Scientist: What is the target, and where does the binder sit?

Colleague: It is bovine seminal plasma protein PDC-109. An 87-residue minibinder covers a patch of strands and loops rich in aromatic residues and methionine. All structures and binding changes here are computational predictions, not measurements.

Scientist: The target sequence is: DQDEGVSTEPTQDGPAELPEDEECVFPFVYRNRKHFDCTVHGSLFPWCSLDADYVGRWKYCAQRDYAKCVFPFIYGGKKYETCTKIGSMWMSWCSLSPNYDKDRAWKYC

The starting binder, our first reference, is: QRRRLSEEEFIAAFQRFYRELARDVESLSPRQVARRFRAFARAAGYTGEAAERLGYTFVKVFGEVRNPALTSAEIAAFARLLLKEVQ

Modelled complex:
């Protein structure tokens, strides 16, 4: 909630460009945290970095910008080629990286 | 064994629940998200089949939102959608 400029969005010193042709880069690092999907860290709305190491280029996420499943992925030491309900109660999920055991990034399918 | 919350109480409780979940979501596993909702549902007075229906709808809609940055009004609407599952 605290910040270096009172803003809830990432600080962007350049013009408010429309990087519509530029794509989110996942994972990206912002304030020493690795993000595998759009995040609200430092912002009121979901956004993503346009570089693997955040350097002030970013955009708000539209539906198409959210991370997609990564197949195959490793979970519990086993390889999965599709979404799985293992480790979940109600709905299947997938990893957002090749190795869920290391990265712990996921989404419901 | 808790009594079921009124609609107004449920909405307020769900708004608190949702905001806390949203702040933590990047660090929670699929099981942890579901477990948190189950605890919320139990505190709101829902168990058994009713809780299962709420849980299924919650995770399905939550997955579609994909993102936790909803307004209070949107979270309230989500809560009302959930309540329809137990009418």
């Amino acid at each position: 909630d605290q910040d270096e400029g009172v803003s809830t969005e990432p600080t962007q010193d350049g013009p408010a460009e429309l990087p519509e042709d530029e794509e989110c880069v996942f994972p990206f690092v912002y304030r020493n945290r690795k993000h595998f999907d759009c995040t609200v860290h430092g912002s009121l709305f979901p956004w993503c970095s346009l570089d693997a190491d955040y350097v002030g280029r970013w955009k708000y996420c539209a539906q198409r910008d959210y991370a997609k499943c990564v197949f195959p992925f490793i979970y519990g030491g086993k390889k999965y080629e599709t979404c799985t309900k293992i480790g979940s109660m109600w709905m299947s999920w997938c990893s957002l990286s090749p190795n869920y055991d290391k990265d712990r990034a996921w989404k419901y399918c | 064994q808790r009594r079921r919350l009124s609609e107004e109480e449920f909405i307020a409780a769900f708004q608190r629940f949702y905001r806390e979940l949203a702040r933590d979501v990047e660090s929670l596993s699929p099981r942890q998200v579901a477990r948190r909702f189950r605890a919320f549902a139990r505190a709101a007075g829902y168990t058994g089949e009713a809780a299962e229906r709420l849980g299924y709808t919650f995770v399905k809609v939550f997955g579609e939102v994909r993102n936790p940055a909803l307004t209070s009004a949107e979270i309230a609407a989500f809560a009302r959608l959930l309540l329809k599952e137990v009418q």

In binder helix 2, Pro30 rests against target Ser88, Trp93 and Trp106; in helix 3, Lys60 meets target Met91. Is a variant with tyrosine in place of Pro30 and threonine in place of Lys60 a stronger binder?

Colleague: No, it is predicted to be far weaker, with no reliable placement. Tyrosine may overfill proline's niche, though either substitution could be responsible.

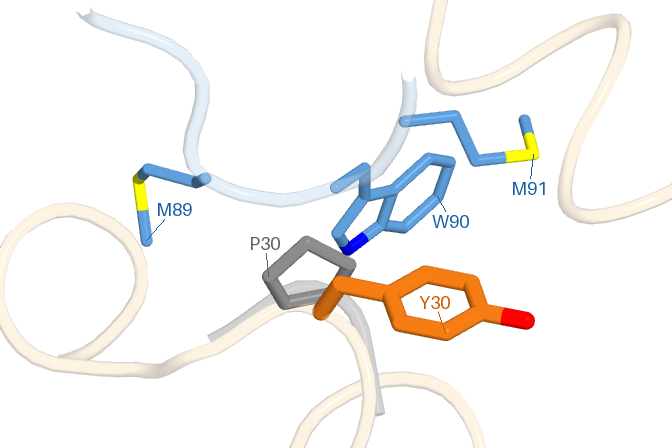
Tyrosine (orange) in place of Pro30 (gray), old binder overlaid on the new pose, with target Met89, Trp90 and Met91 (blue). Here and below, any dashes link polar atoms that lie close in one sampled model; the description keeps to bonds found in a majority of the models.

Scientist: Binder loop residue Arg66 touches target Tyr66, near the target's positive Lys107. True or false: methionine in place of Arg66, with arginine in place of Lys60, would boost affinity.

Colleague: False; predicted affinity stays about level, so the reference stands. Met66 touches target Gln63 and Tyr66, its backbone hydrogen-bonding to the latter, and Pro30 reaches target Tyr100. Arg60 only grazes target Met91, so gains and losses may cancel.

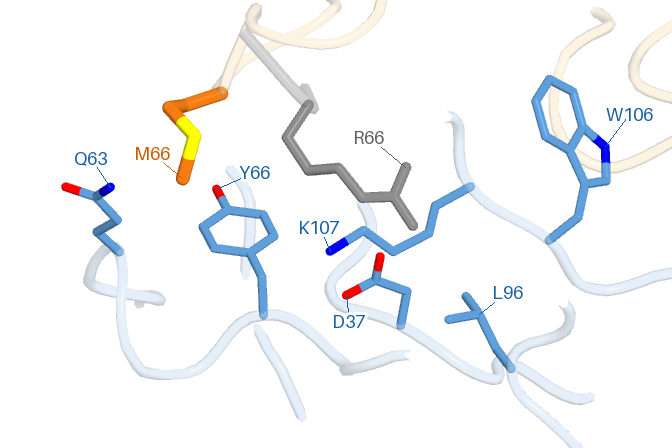
Methionine in place of Arg66, with target Asp37, Gln63, Tyr66 and Lys107.

Scientist: Arg38 in helix 2 contacts target Met89, and loop residue Ala69 brushes target Leu44. Could leucine in place of Arg38 and lysine in place of Ala69 tighten the hold?

Colleague: No, the modelled hold is far looser. No dependable pose emerges, so contacts cannot explain why.

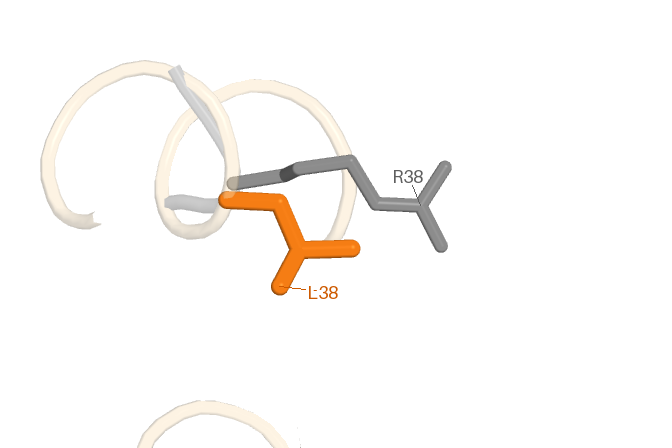
Leucine in place of Arg38, old binder overlaid on the new pose.

Scientist: Glu52 in helix 3 hydrogen-bonds to target Trp90. With valine in place of Glu52 and leucine in place of Arg66, would the binder hold more firmly?

Colleague: No, far less firmly by prediction, and its position is uncertain. Valine's side chain cannot form that hydrogen bond, which may contribute.

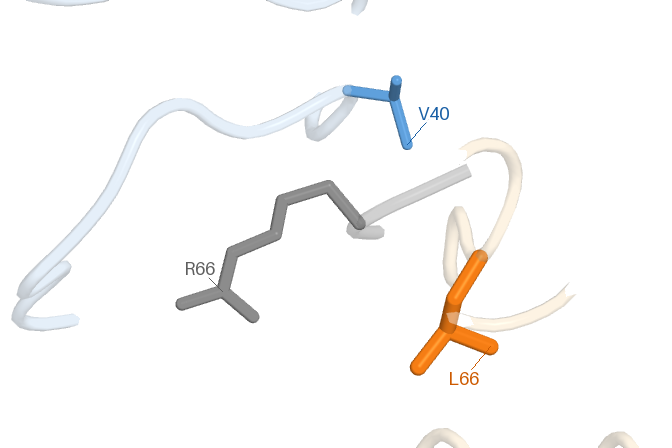
Leucine in place of Arg66, old binder overlaid on the new pose, with target Val40.

Scientist: Arg35 in helix 2 skims target Met89. Tell me whether the variant with tryptophan in place of both Arg35 and the nestled Pro30 binds better or worse than the reference.

Colleague: Far worse, as computed, with no convincing pose. A large ring may again crowd position 30, though its effect is not isolated.

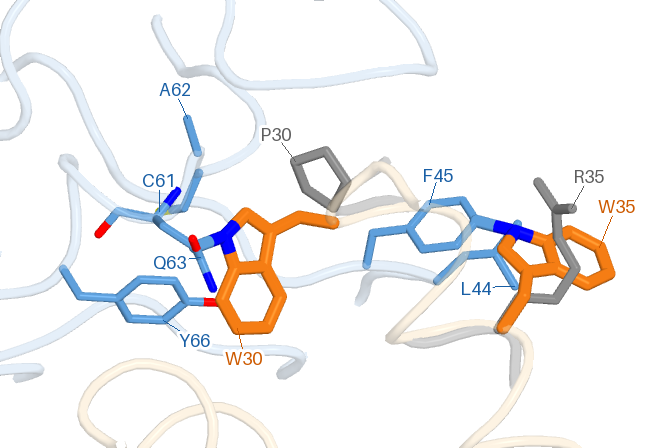
Tryptophans in place of Pro30 and Arg35, old binder overlaid on the new pose, with target Leu44, Phe45 and Tyr66.

Scientist: Loop residue Ser29 lightly touches target Tyr100 and Trp106. Is the variant with leucine in place of Ser29 and phenylalanine in place of Arg66 stronger?

Colleague: No, it is expected to be much weaker, and cannot be placed reliably. Serine often caps a helix's start, so losing it might unsettle helix 2.

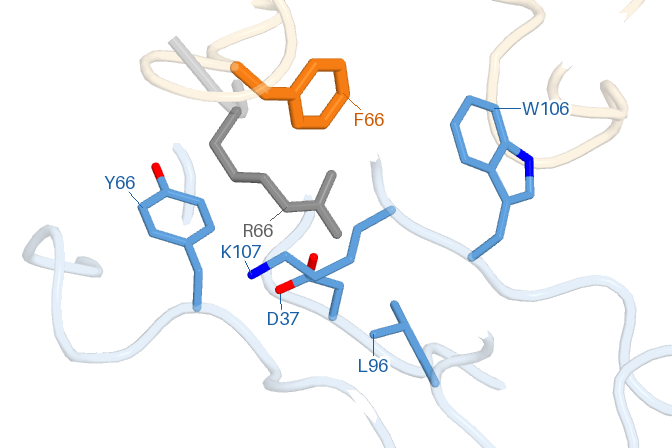
Phenylalanine in place of Arg66, with target Asp37, Tyr66, Trp106 and Lys107.

Scientist: Tyr56 in helix 3 lies against target Trp90, the partner of binder Glu52. True or false: aspartate in place of Glu52 and glutamate in place of Tyr56 would raise affinity.

Colleague: True, predicted affinity rises greatly, and this becomes the reference. Asp52 keeps the hydrogen bond and Glu56 the packing. The shorter aspartate may hold the indole more precisely, but the contacts are unchanged and neither substitution earns sole credit.

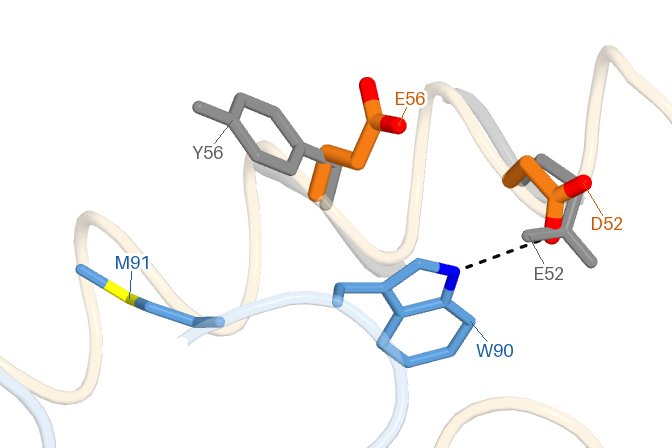
Aspartate in place of Glu52 and glutamate in place of Tyr56, with target Trp90 and Met91.

Scientist: Arg31 in helix 2 shares a backbone hydrogen bond with target Gly87, and loop residue Asn67 meets target Pro46. Could threonine in place of Arg31 and isoleucine in place of Asn67 tighten the hold?

Colleague: No, the predicted hold is much looser. Thr31 adds another hydrogen bond to target Gly87, Ile67 touches target Cys38, Pro46 and Tyr66, and Arg66 bonds to target Ala67's backbone. Pro68 loses target Val40, perhaps reflecting a shifted loop, but the contacts hardly explain such a drop.

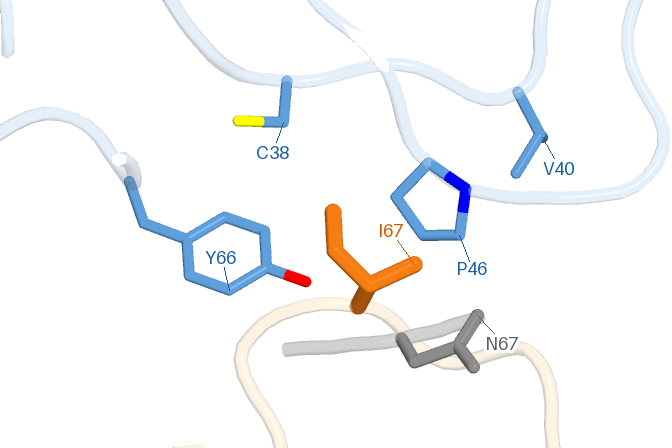
Isoleucine in place of Asn67, with target Cys38, Val40, Pro46 and Tyr66.

Scientist: In this reference, Arg66 also forms a salt bridge with target Asp37. With isoleucine in place of Arg66 and leucine in place of Arg31, would the binder hold more firmly?

Colleague: No, far less firmly in the model, without a trustworthy pose. Isoleucine cannot keep the salt bridge, which may matter.

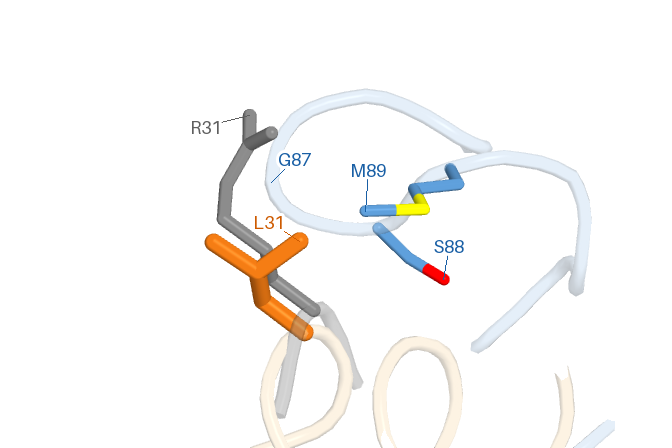
Leucine in place of Arg31, with target Gly87, Ser88 and Met89.

Scientist: Glu56 leans on target Trp90. Tell me whether the variant with phenylalanine in place of Glu56 and histidine in place of Arg66 binds the target better or worse than the reference.

Colleague: Much worse, by prediction, with the placement unresolved. Losing the acid beside target Trp90, the salt bridge, or both could be responsible.

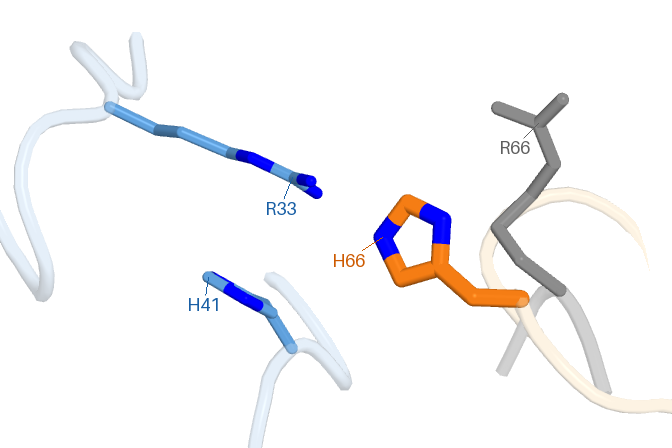
Histidine in place of Arg66, old binder overlaid on the new pose, with target Arg33 and His41.

Scientist: Ala69 grazes target Val40 and Leu44, while Arg31 bonds to target Gly87. Is the variant with leucine in place of Arg31 and arginine in place of Ala69 stronger?

Colleague: Yes, it is predicted to be stronger, and becomes the reference. Leu31 keeps the backbone bond and adds packing against target Ser88 and Met89. Arg69 hydrogen-bonds to the target backbone at Val40 and Ser43 and touches Val40 and Leu44, while binder Pro30's backbone bonds to target Tyr108. Both substitutions may help, and Leu31's earlier setback may owe more to Ile66.

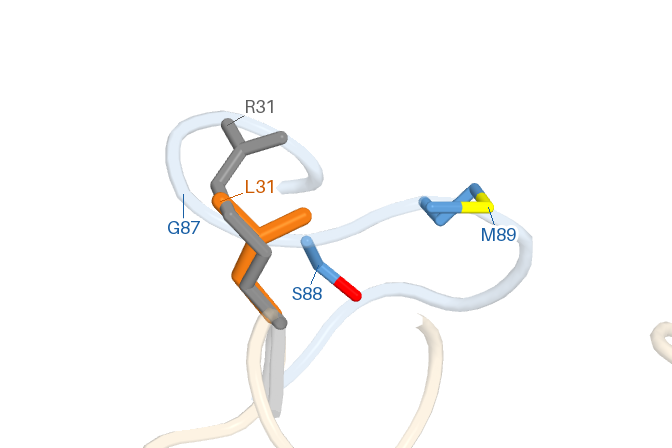
Leucine in place of Arg31, with target Gly87, Ser88 and Met89.

Scientist: Loop residue Pro68 rests on target Val40. Could valine in place of Pro68, with isoleucine in place of that Leu31, tighten the hold?

Colleague: Yes, the computed hold is slightly tighter, making this the reference. Ile31 keeps leucine's contacts, while Val68 only brushes target Val40 and Pro46. Asn67 trades a bond to target Leu44's backbone for one to Cys38's, and touches target Tyr66 as Arg66 leaves it. Glu26 loses its bond to target Thr39. The loop may simply settle a little better.

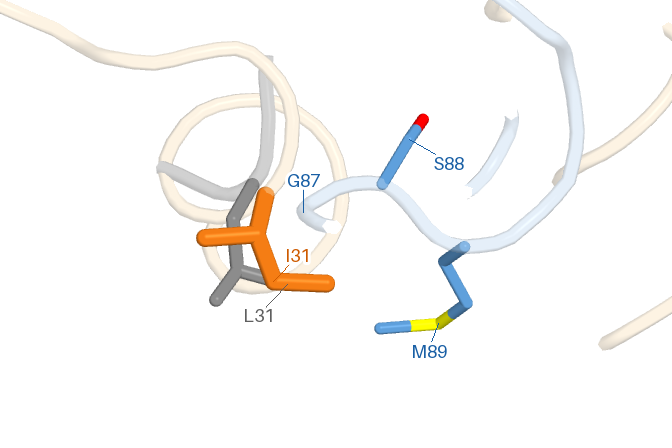
Isoleucine in place of Leu31, with target Gly87, Ser88 and Met89.

Scientist: Ala34 in helix 2 contacts target Met89 and Trp90; Val59 in helix 3 contacts target Trp90, Met91 and Tyr108. With tyrosine in place of Ala34 and tryptophan in place of Val59, would the binder hold more firmly?

Colleague: No, it is expected to hold far less firmly, with no clear pose. These snug positions probably lack room for two large rings.

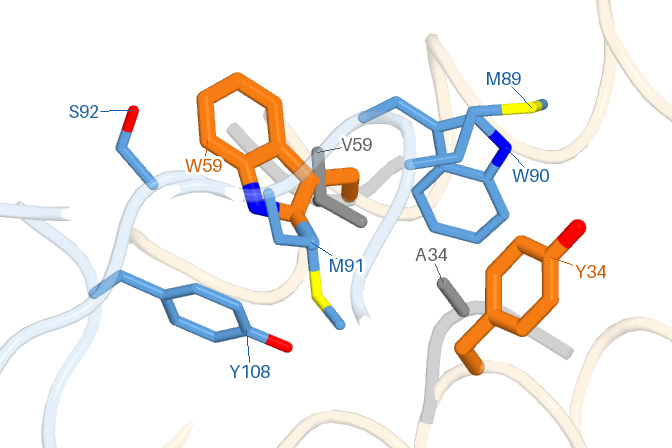
Tyrosine in place of Ala34 and tryptophan in place of Val59, with target Met89, Trp90, Met91 and Tyr108.

Scientist: In helix 3, Asp52 bonds to target Trp90 and Phe62 skims target Tyr108. Tell me whether, with phenylalanine in place of Asp52 and tryptophan in place of Phe62, the variant binds better or worse than the reference.

Colleague: Far worse, as modelled, and the docking is uncertain. Phenylalanine cannot replace aspartate's hydrogen bond, and added bulk may compound that.

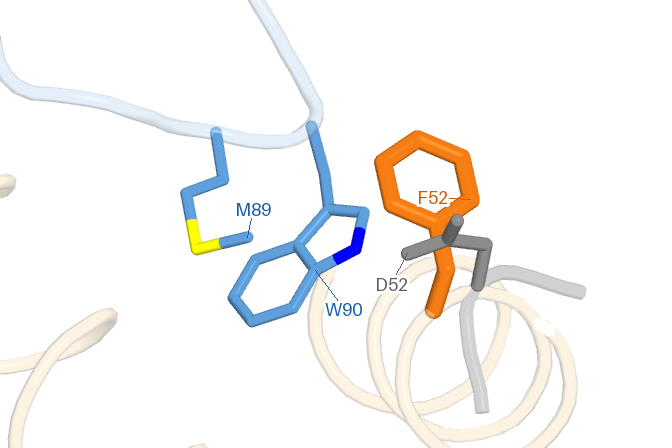
Phenylalanine in place of Asp52, with target Met89 and Trp90.

Scientist: Gly55 in helix 3 just reaches target Trp90. Is the variant with aspartate in place of Gly55 and phenylalanine in place of Asp52 stronger?

Colleague: No, it is predicted to be far weaker, without a credible pose. An acid at 55 apparently cannot rescue phenylalanine at 52, and may itself crowd the indole.

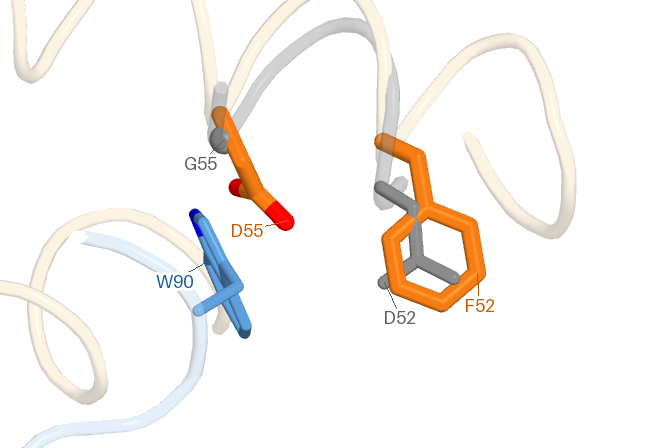
Aspartate in place of Gly55 and phenylalanine in place of Asp52, with target Trp90.

Scientist: Arg66 now lies against target Trp106. True or false: leucine in place of Arg66 and glutamine in place of the hydrogen-bonding Asp52 would boost affinity.

Colleague: False; computed affinity falls sharply. Gln52 scarcely reaches target Trp90, Leu66 makes no lasting contact, and Arg69 loses its packing on target Val40 and bond to Ser43. These losses seem to outweigh new contacts from Lys60 to target Met91 and Asn67 to target Cys38.

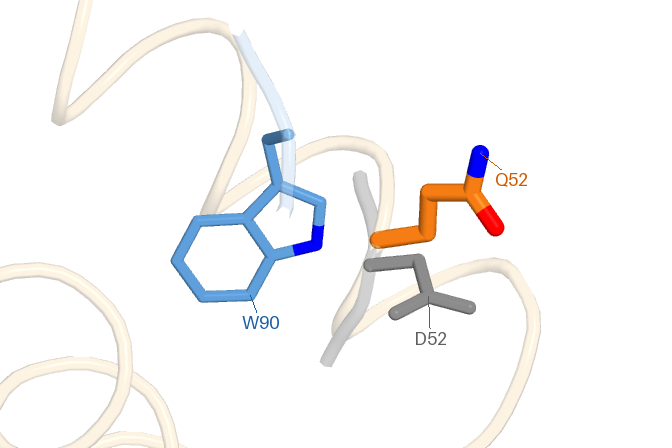
Glutamine in place of Asp52, with target Trp90.

Scientist: Ser29 still grazes target Tyr100 and Trp106, and Gly55 target Trp90. Could tryptophan in place of Ser29 and valine in place of Gly55 tighten the hold?

Colleague: No, the predicted hold is far looser, with no reliable arrangement. Light contact need not mean spare room; these small residues may permit a close approach.

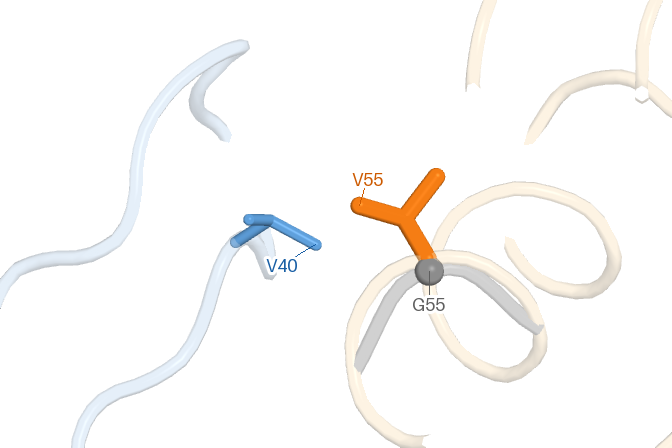
Valine in place of Gly55, old binder overlaid on the new pose, with target Val40.

Scientist: Which variant ranks highest overall?

Colleague: The one carrying Ile31, Asp52, Glu56, Val68 and Arg69, predicted to bind far better than the start, with a confidently modelled interface: QRRRLSEEEFIAAFQRFYRELARDVESLSPIQVARRFRAFARAAGYTGEAADRLGETFVKVFGEVRNVRLTSAEIAAFARLLLKEVQ

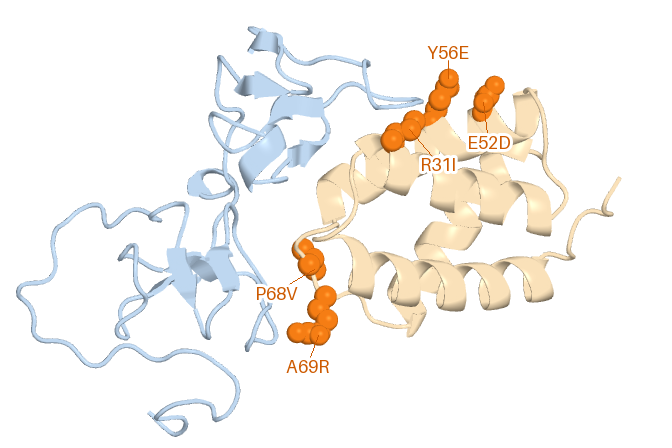
The final complex, target pale blue and binder pale orange, with side chains differing from the start as orange spheres.

Scientist: What does this target want from a binder?

Colleague: The predictions favor surrounding target Trp90 with a hydrogen-bonding Asp52, Glu56, and nonpolar Ala34, Phe37 and Val59. Compact Pro30 and Val33 meet target Trp106, while isoleucine or leucine at 31 lies along target Ser88 and Met89. In the binder's loop, Asn67 and Arg69 supply hydrogen bonds to the target backbone.

They disfavor added bulk at binder positions 29, 30, 34, 55 and 59, and losing the acid at 52. Arginine is the safer choice at 66, though methionine is tolerated in the starting design. Since every variant pairs two substitutions, these single-position preferences remain inferences.